A minibinder against N(4)-acetylcytidine amidohydrolase

The starting design was a 71-residue minibinder with three helices, set against N(4)-acetylcytidine amidohydrolase from Gammaproteobacteria. Every structure and binding effect described here was computed, not measured.

Target sequence: MTFFARFEDDILAGKKTITIRDEAESHYVPGSIVTVSTLEQGRVFCQLKILSVTPVHLSQLNEFHAEQENMSLPQLKSVIQEIYPGLEQLFVIDYQIYSSNV

Starting binder: NSRAEKLVRKYAAMALEIMESEGMENLPPIMIMERLRPRLMEEVLHEGLSEKEAEKEMEKIKKMFLKGIMQ

Backbone model:
Amino acid sequence: MTFFARFEDDILAGKKTITIRDEAESHYVPGSIVTVSTLEQGRVFCQLKILSVTPVHLSQLNEFHAEQENMSLPQLKSVIQEIYPGLEQLFVIDYQIYSSNV
Amino acid sequence: NSRAEKLVRKYAAMALEIMESEGMENLPPIMIMERLRPRLMEEVLHEGLSEKEAEKEMEKIKKMFLKGIMQ
Repeated sequence: MTFFARFEDDILAGKKTITIRDEAESHYVPGSIVTVSTLEQGRVFCQLKILSVTPVHLSQLNEFHAEQENMSLPQLKSVIQEIYPGLEQLFVIDYQIYSSNV
Repeated sequence: NSRAEKLVRKYAAMALEIMESEGMENLPPIMIMERLRPRLMEEVLHEGLSEKEAEKEMEKIKKMFLKGIMQ
């Protein structure tokens, strides 16, 4: 699983506990352990336990999702529509830290 | 095309670095990309792409930058 490096601190602190992905990036198994690396350099920085993978319609995004992404709900929906034009269903992947000693 | 993928990652990461170093994080993410687009396009054209190819790659760079904000 890959994140931009800017998310590393919030993931390690347990402040960022979800990621919002399309179907192509949604094939994670609840209960599995995944290695996490930075997109920029491929540097491994933790392992996460996948808790759930939940299909969510764009209209079902709420203030919790927006808070997790550090933006307003209108901004989050606008950004998603730019990334995925015409896409209505996304996947919320919930996780917790499994190991930060990598 | 692994060269095109490396180019998209390079310039999306560059856009995030510029956003942070120039203190743009308080702006709406789409507005940040619009402000950076002329600078990024100049760099992309110097990679030897046609104008049409550069526009196509710029759309991929924008999407990856926005993912870098959201994910």

Helix 3 supplied much of the interface. Binder Leu66 lay against target Val79, Glu82 and Ile83, and binder Met70 reached a largely hydrophobic patch that included target Ile20, Leu76 and Ile80. The binder's terminal Gln71 met target Phe7, Lys16 and Arg21. From helix 1, Arg9 and Leu16 touched target Leu39 and Phe4 respectively, while Glu20 formed a salt bridge with target Arg6. On helix 2, Pro29 and Ile30 rested beside the target helix bearing Val79 and Glu82.

Round 1. A13I was predicted to boost binding. On helix 1, alanine had only grazed target Glu40, whereas the larger isoleucine packed against it, probably filling a gap. Binder Arg9 also gained a hydrogen bond to the backbone of target Leu39. This variant became the reference, the best design so far and the basis for further mutations.

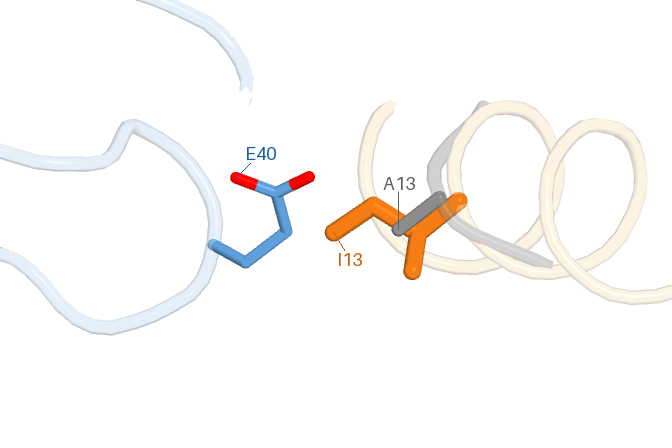
A13I beside target Glu40, with the old side chain gray, the new one orange and the target residue blue. Only one of the repeated predictions is pictured each time, with dashes for its possible hydrogen bonds; only those that persist from model to model count as bonds in the text.

Round 2. M64L ranked about level with the reference and was not kept. Leucine on helix 3 made fuller contact with target Phe4, but binder Gln71 lost backbone hydrogen bonds to target Ile20 and Glu69, which may have offset the gain.

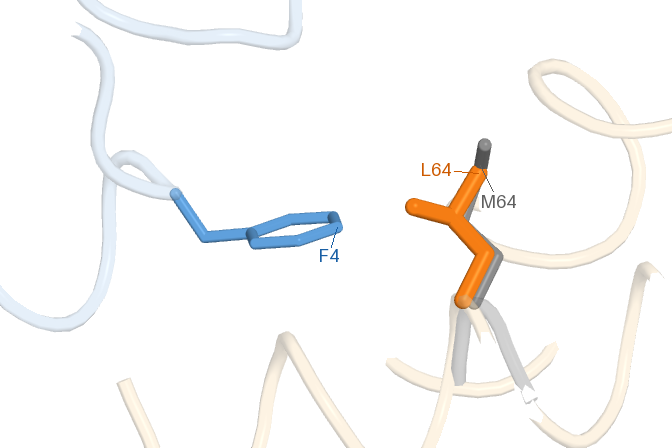
M64L beside target Phe4.

Round 3. L16K+I30P gave a poorer predicted binder. Binder Lys16 retained contact with target Phe4 and added a salt bridge to target Glu40. On helix 2, proline gave up isoleucine's packing against target Ser78 and Glu82 and scarcely reached Val79. That loss may have outweighed the new charge pair, though neither mutation was tested alone.

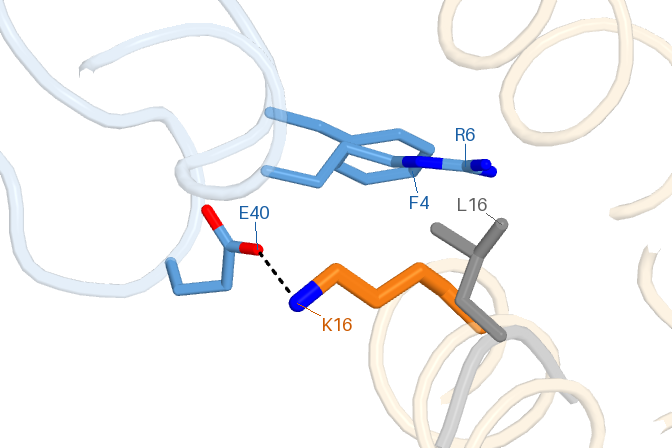
L16K with target Phe4, Arg6 and Glu40.

Round 4. G68H was predicted to weaken binding greatly. The backbone of this helix 3 glycine had hydrogen-bonded to target Arg6; histidine instead leaned on target Phe4 and Leu39. Binder Glu20 lost its salt bridge, and binder Gln71 lost contacts with target Ile20 and Arg21, suggesting that the added bulk displaced its surroundings.

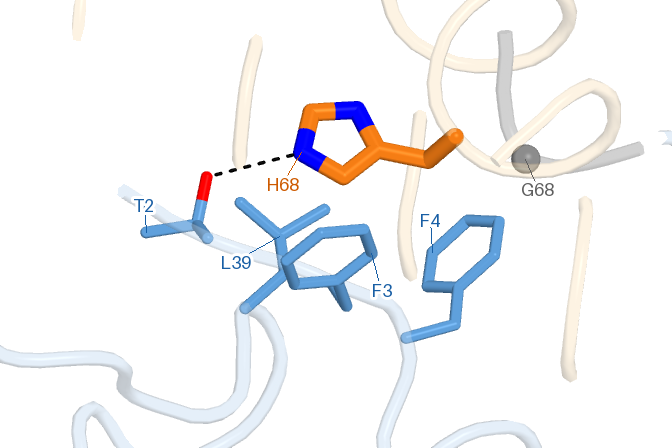
G68H with target Thr2, Phe3, Phe4 and Leu39.

Round 5. K67E+Q71E ranked far worse. Binder Glu67 still touched target Ile83 but no longer Tyr84. At the binder's terminus, Glu71 gained a salt bridge with target Arg21 while losing backbone hydrogen bonds to target Thr19, Ile20 and Glu69. The ion pair was plausibly a poor exchange, but the effects of the two mutations could not be separated.

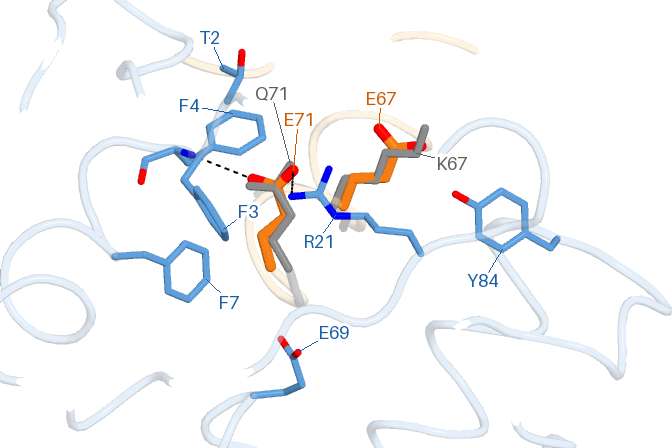
K67E+Q71E amid target residues including Phe4, Arg21, Glu69 and Tyr84.

Round 6. M70E was predicted to diminish binding sharply. In the reference, methionine touched target Glu69, Met71 and Leu76; with glutamate, the binder could not be placed reliably. A carboxylate would probably be costly to bury among hydrophobic side chains, especially near another acid.

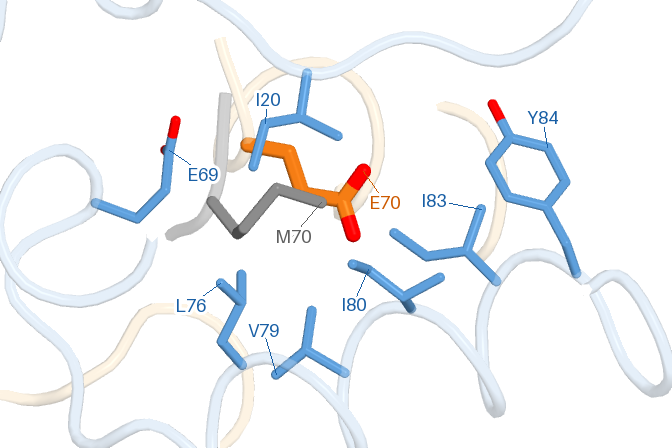
M70E with target residues including Ile20, Glu69, Leu76 and Ile83.

Round 7. With E20W, the design ranked worse. Tryptophan only brushed target Arg6, where glutamate had formed a salt bridge. Aromatic rings can stack against arginine, but this helix 1 site appeared better served by an opposite charge.

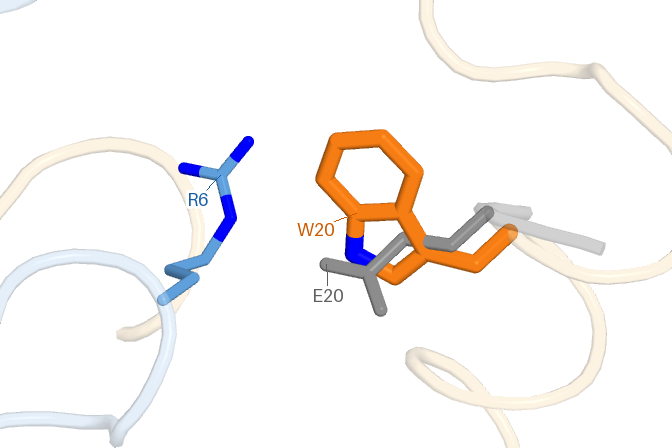
E20W beside target Arg6.

Round 8. I13K+E20R was a much poorer predicted binder. Lysine lost isoleucine's contact with target Glu40, despite its complementary charge, and arginine replaced the salt bridge to target Arg6 with a glancing approach between like charges. Either loss on helix 1 could have contributed.

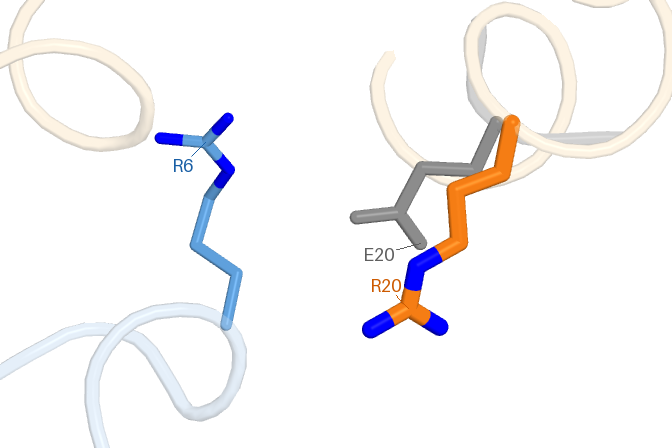
E20R beside target Arg6.

Round 9. K67M left predicted binding essentially unchanged and was set aside. Methionine preserved the helix 3 contact with target Ile83 but not that with Tyr84. Lysine's positive charge therefore seemed dispensable here, its hydrocarbon stem perhaps being the useful part.

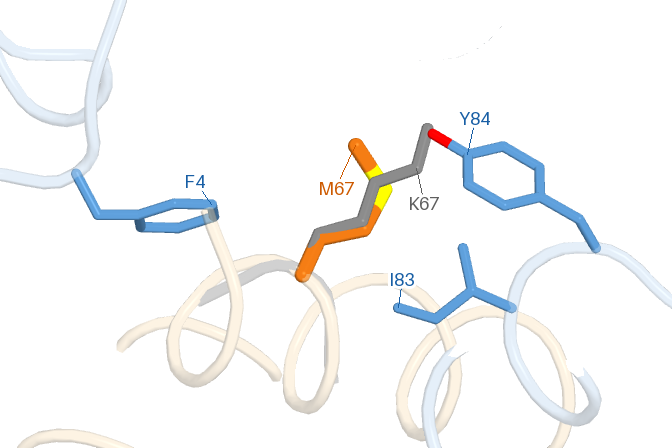
K67M with target Phe4, Ile83 and Tyr84.

Round 10. M70N ranked far worse, and no dependable model of the complex emerged. Asparagine is short and polar, a poor substitute for the methionine that had reached target Met71 and Leu76. Since a neutral amide fared badly, as glutamate had, lost hydrophobic packing was a likely common cause.

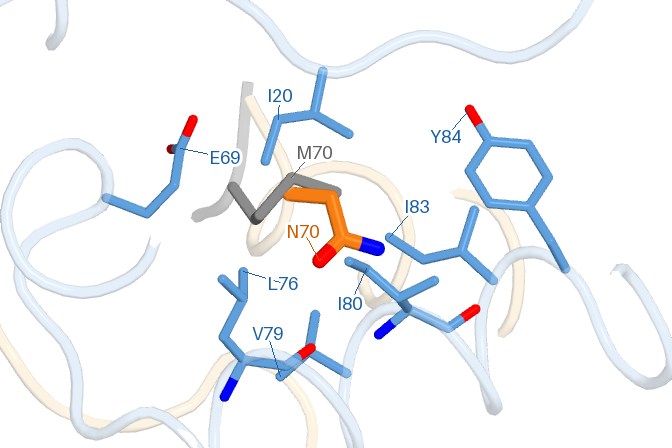
M70N laid onto the earlier design's pose, with target residues including Ile20, Leu76, Val79 and Ile83.

Round 11. K63L made little difference to the ranking and was not retained. Lysine on helix 3 had skimmed target Glu82, Ile83 and Pro85, and leucine merely skimmed the first two. Greater hydrophobicity brought no closer fit.

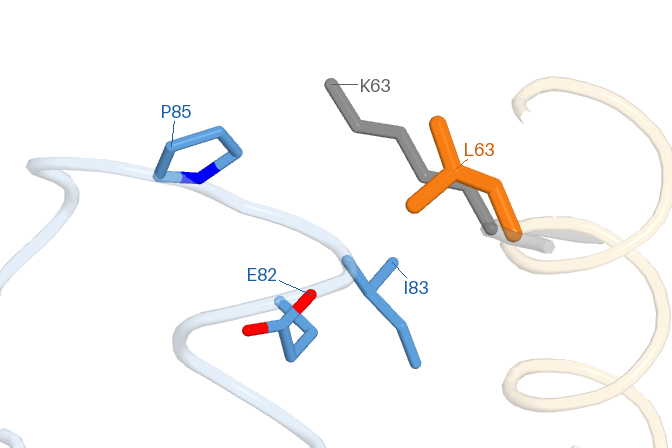
K63L near target Glu82, Ile83 and Pro85.

Round 12. M70Y was predicted to weaken binding. Tyrosine packed widely, against target Ile20, Glu69, Leu76, Val79, Ile80 and Ile83, and hydrogen-bonded to the Ile20 backbone. However, binder Gln71 lost its contact with target Phe3 and its hydrogen bond to Phe4, and binder Ile30 left target Glu82. The rigid ring may have been accommodated at the expense of other contacts.

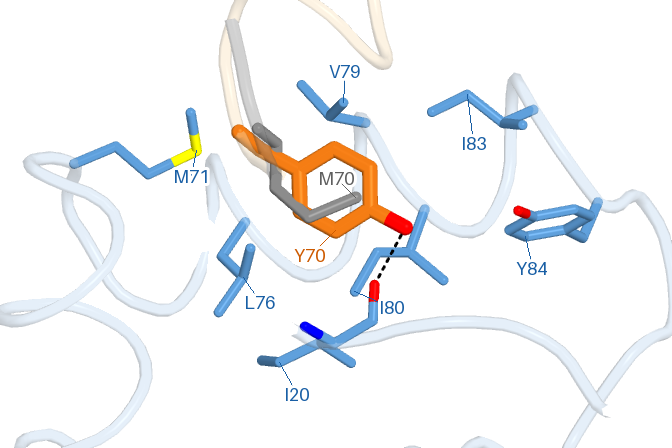
M70Y among target residues including Ile20, Leu76, Ile80 and Ile83.

Round 13. I30L+K63R was predicted to strengthen binding. Binder Arg63 settled against target Ile83 and Pro85, which lysine had hardly reached, while binder Leu30 kept contact with target Glu82 but not Ser78. Binder Gln71 exchanged contacts with target Phe3, Phe4 and Phe7 for hydrogen bonds to target Tyr84 and the Ile20 backbone. Arginine's longer reach offered one explanation, but neither mutation was isolated. Both were carried into the new reference.

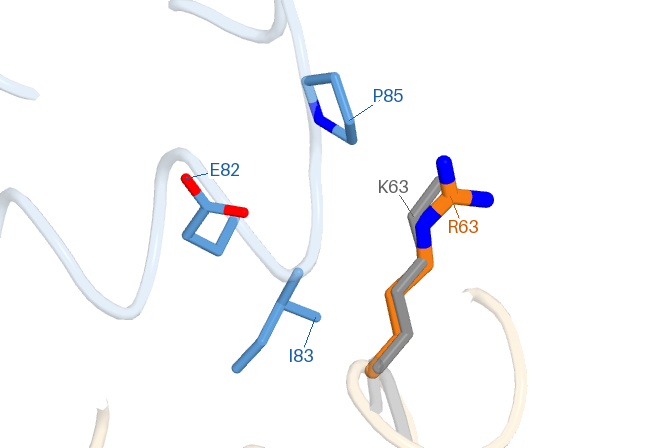
K63R near target Glu82, Ile83 and Pro85.

Round 14. M41F ranked about the same as the new reference and was not adopted. Neither methionine nor phenylalanine at this helix 2 position made lasting contact with the target, which probably explained the indifference.

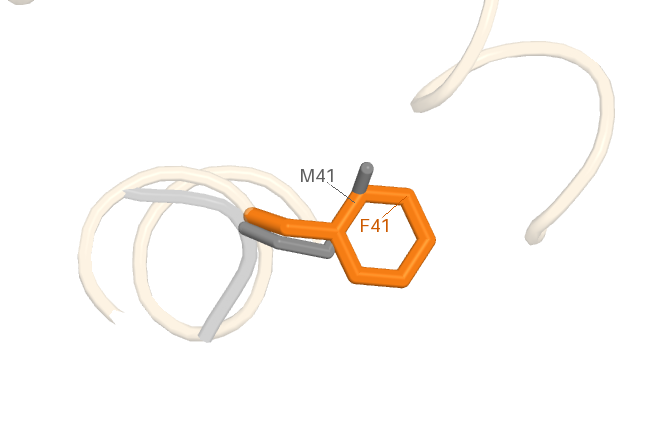
M41F, with no target residue close enough to draw.

Round 15. L66Q was predicted to diminish binding severely. Leucine had joined helix 3 to target Val79, Glu82 and Ile83, and the glutamine variant had no trustworthy placement. A polar amide presumably could not replace the nonpolar packing against this target helix.

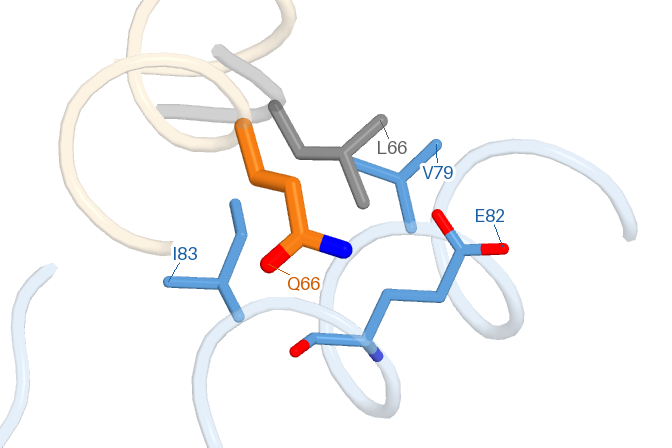
L66Q with target Val79, Glu82 and Ile83.

Round 16. P29E+R63K produced a far poorer predicted binder. Binder Pro29 had rested on target Met71 and Val79; glutamate instead formed a salt bridge with target Arg6, hinting at a shifted pose. The return to lysine at binder position 63 also surrendered arginine's packing against target Ile83 and Pro85. Each mutation's share remained unknown.

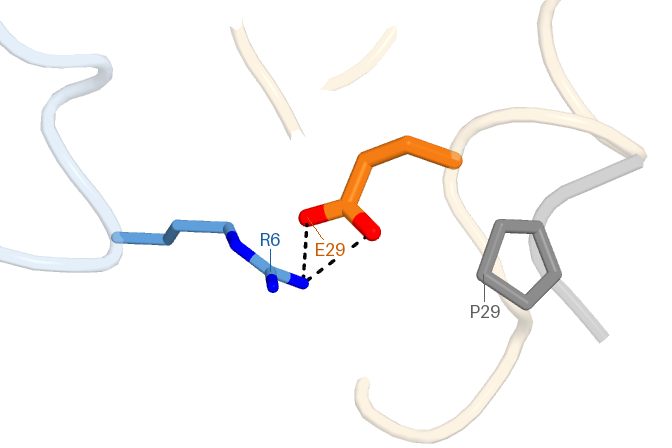
P29E beside target Arg6, with the old binder laid onto the new pose.

Round 17. For M41F+M64L, predicted binding was roughly unchanged, and the reference stood. Binder Phe41 made no steady target contact, and binder Leu64 covered target Phe4 as methionine had. A salt bridge appeared between binder Lys67 and target Glu25 without evident benefit.

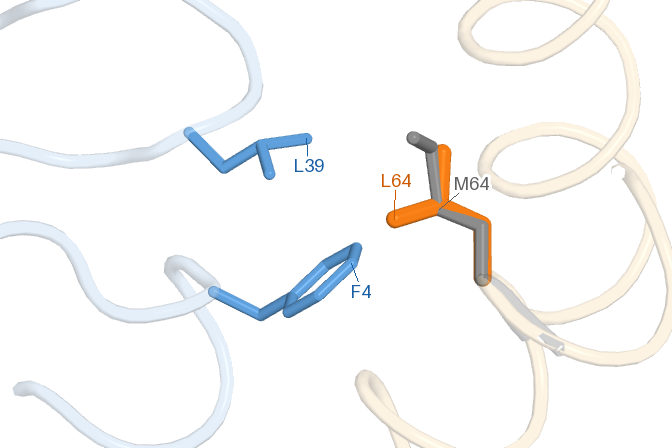
M64L with target Phe4 and Leu39.

Round 18. R63H+M70F ranked much worse. Binder His63 hydrogen-bonded to the backbone of target Glu82 and kept contact with Ile83, but lost Pro85. Binder Phe70 occupied the hydrophobic patch, gaining target Ile20 and losing Glu69, while binder Gln71 lost its hydrogen bonds to target Ile20 and Tyr84. As with tyrosine, a ring may have disturbed the terminus, although histidine could also have been responsible.

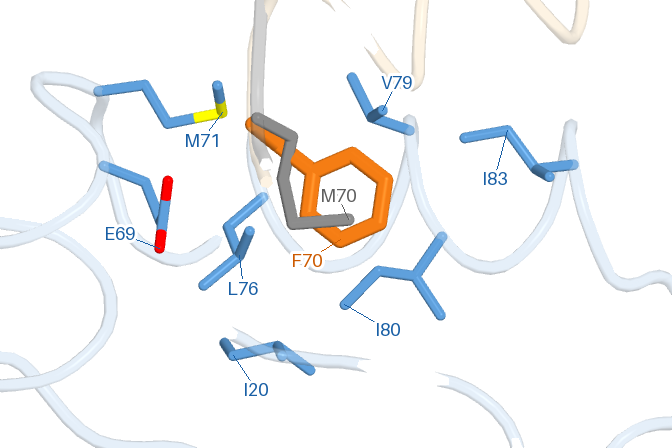
M70F among target residues including Ile20, Leu76, Val79, Ile80 and Ile83.

The best design overall was that of round 13, carrying A13I+I30L+K63R. It ranked far better than the start, and its interface was predicted with confidence.

Final binder: NSRAEKLVRKYAIMALEIMESEGMENLPPLMIMERLRPRLMEEVLHEGLSEKEAEKEMEKIKRMFLKGIMQ

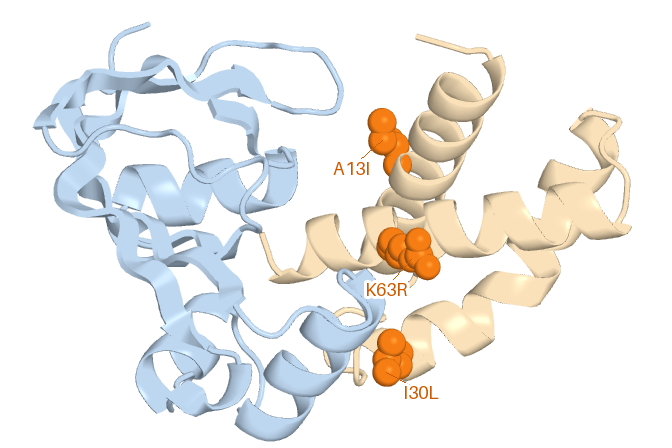
The final complex, with the target pale blue, the binder pale orange and the side chains changed by A13I+I30L+K63R as orange spheres.

For this target, the predictions favored flexible or branched hydrophobic side chains on helix 3: Met70 and Leu66 against the target surface formed by Leu76, Val79, Ile80 and Ile83. Nearby, they favored the small binder Gly68 and, on evidence from a paired mutation, a hydrogen-bonding Gln71. Helix 1 did best with Ile13 packed against target Glu40 and acidic Glu20 facing target Arg6. Binder Leu30 and Arg63 were favored together, while support for binder Leu16 and Pro29 likewise came only from combined mutations. Binder positions 41, 64 and 67 tolerated the nonpolar replacements tried.

The predictions argued against polar residues at binder positions 66 and 70, aromatic rings at 70, bulk at 68 and loss of the acid at 20. Variants that gained a salt bridge or broader packing while giving up established contacts often ranked worse, so each new contact was best judged by what happened to the rest of the interface.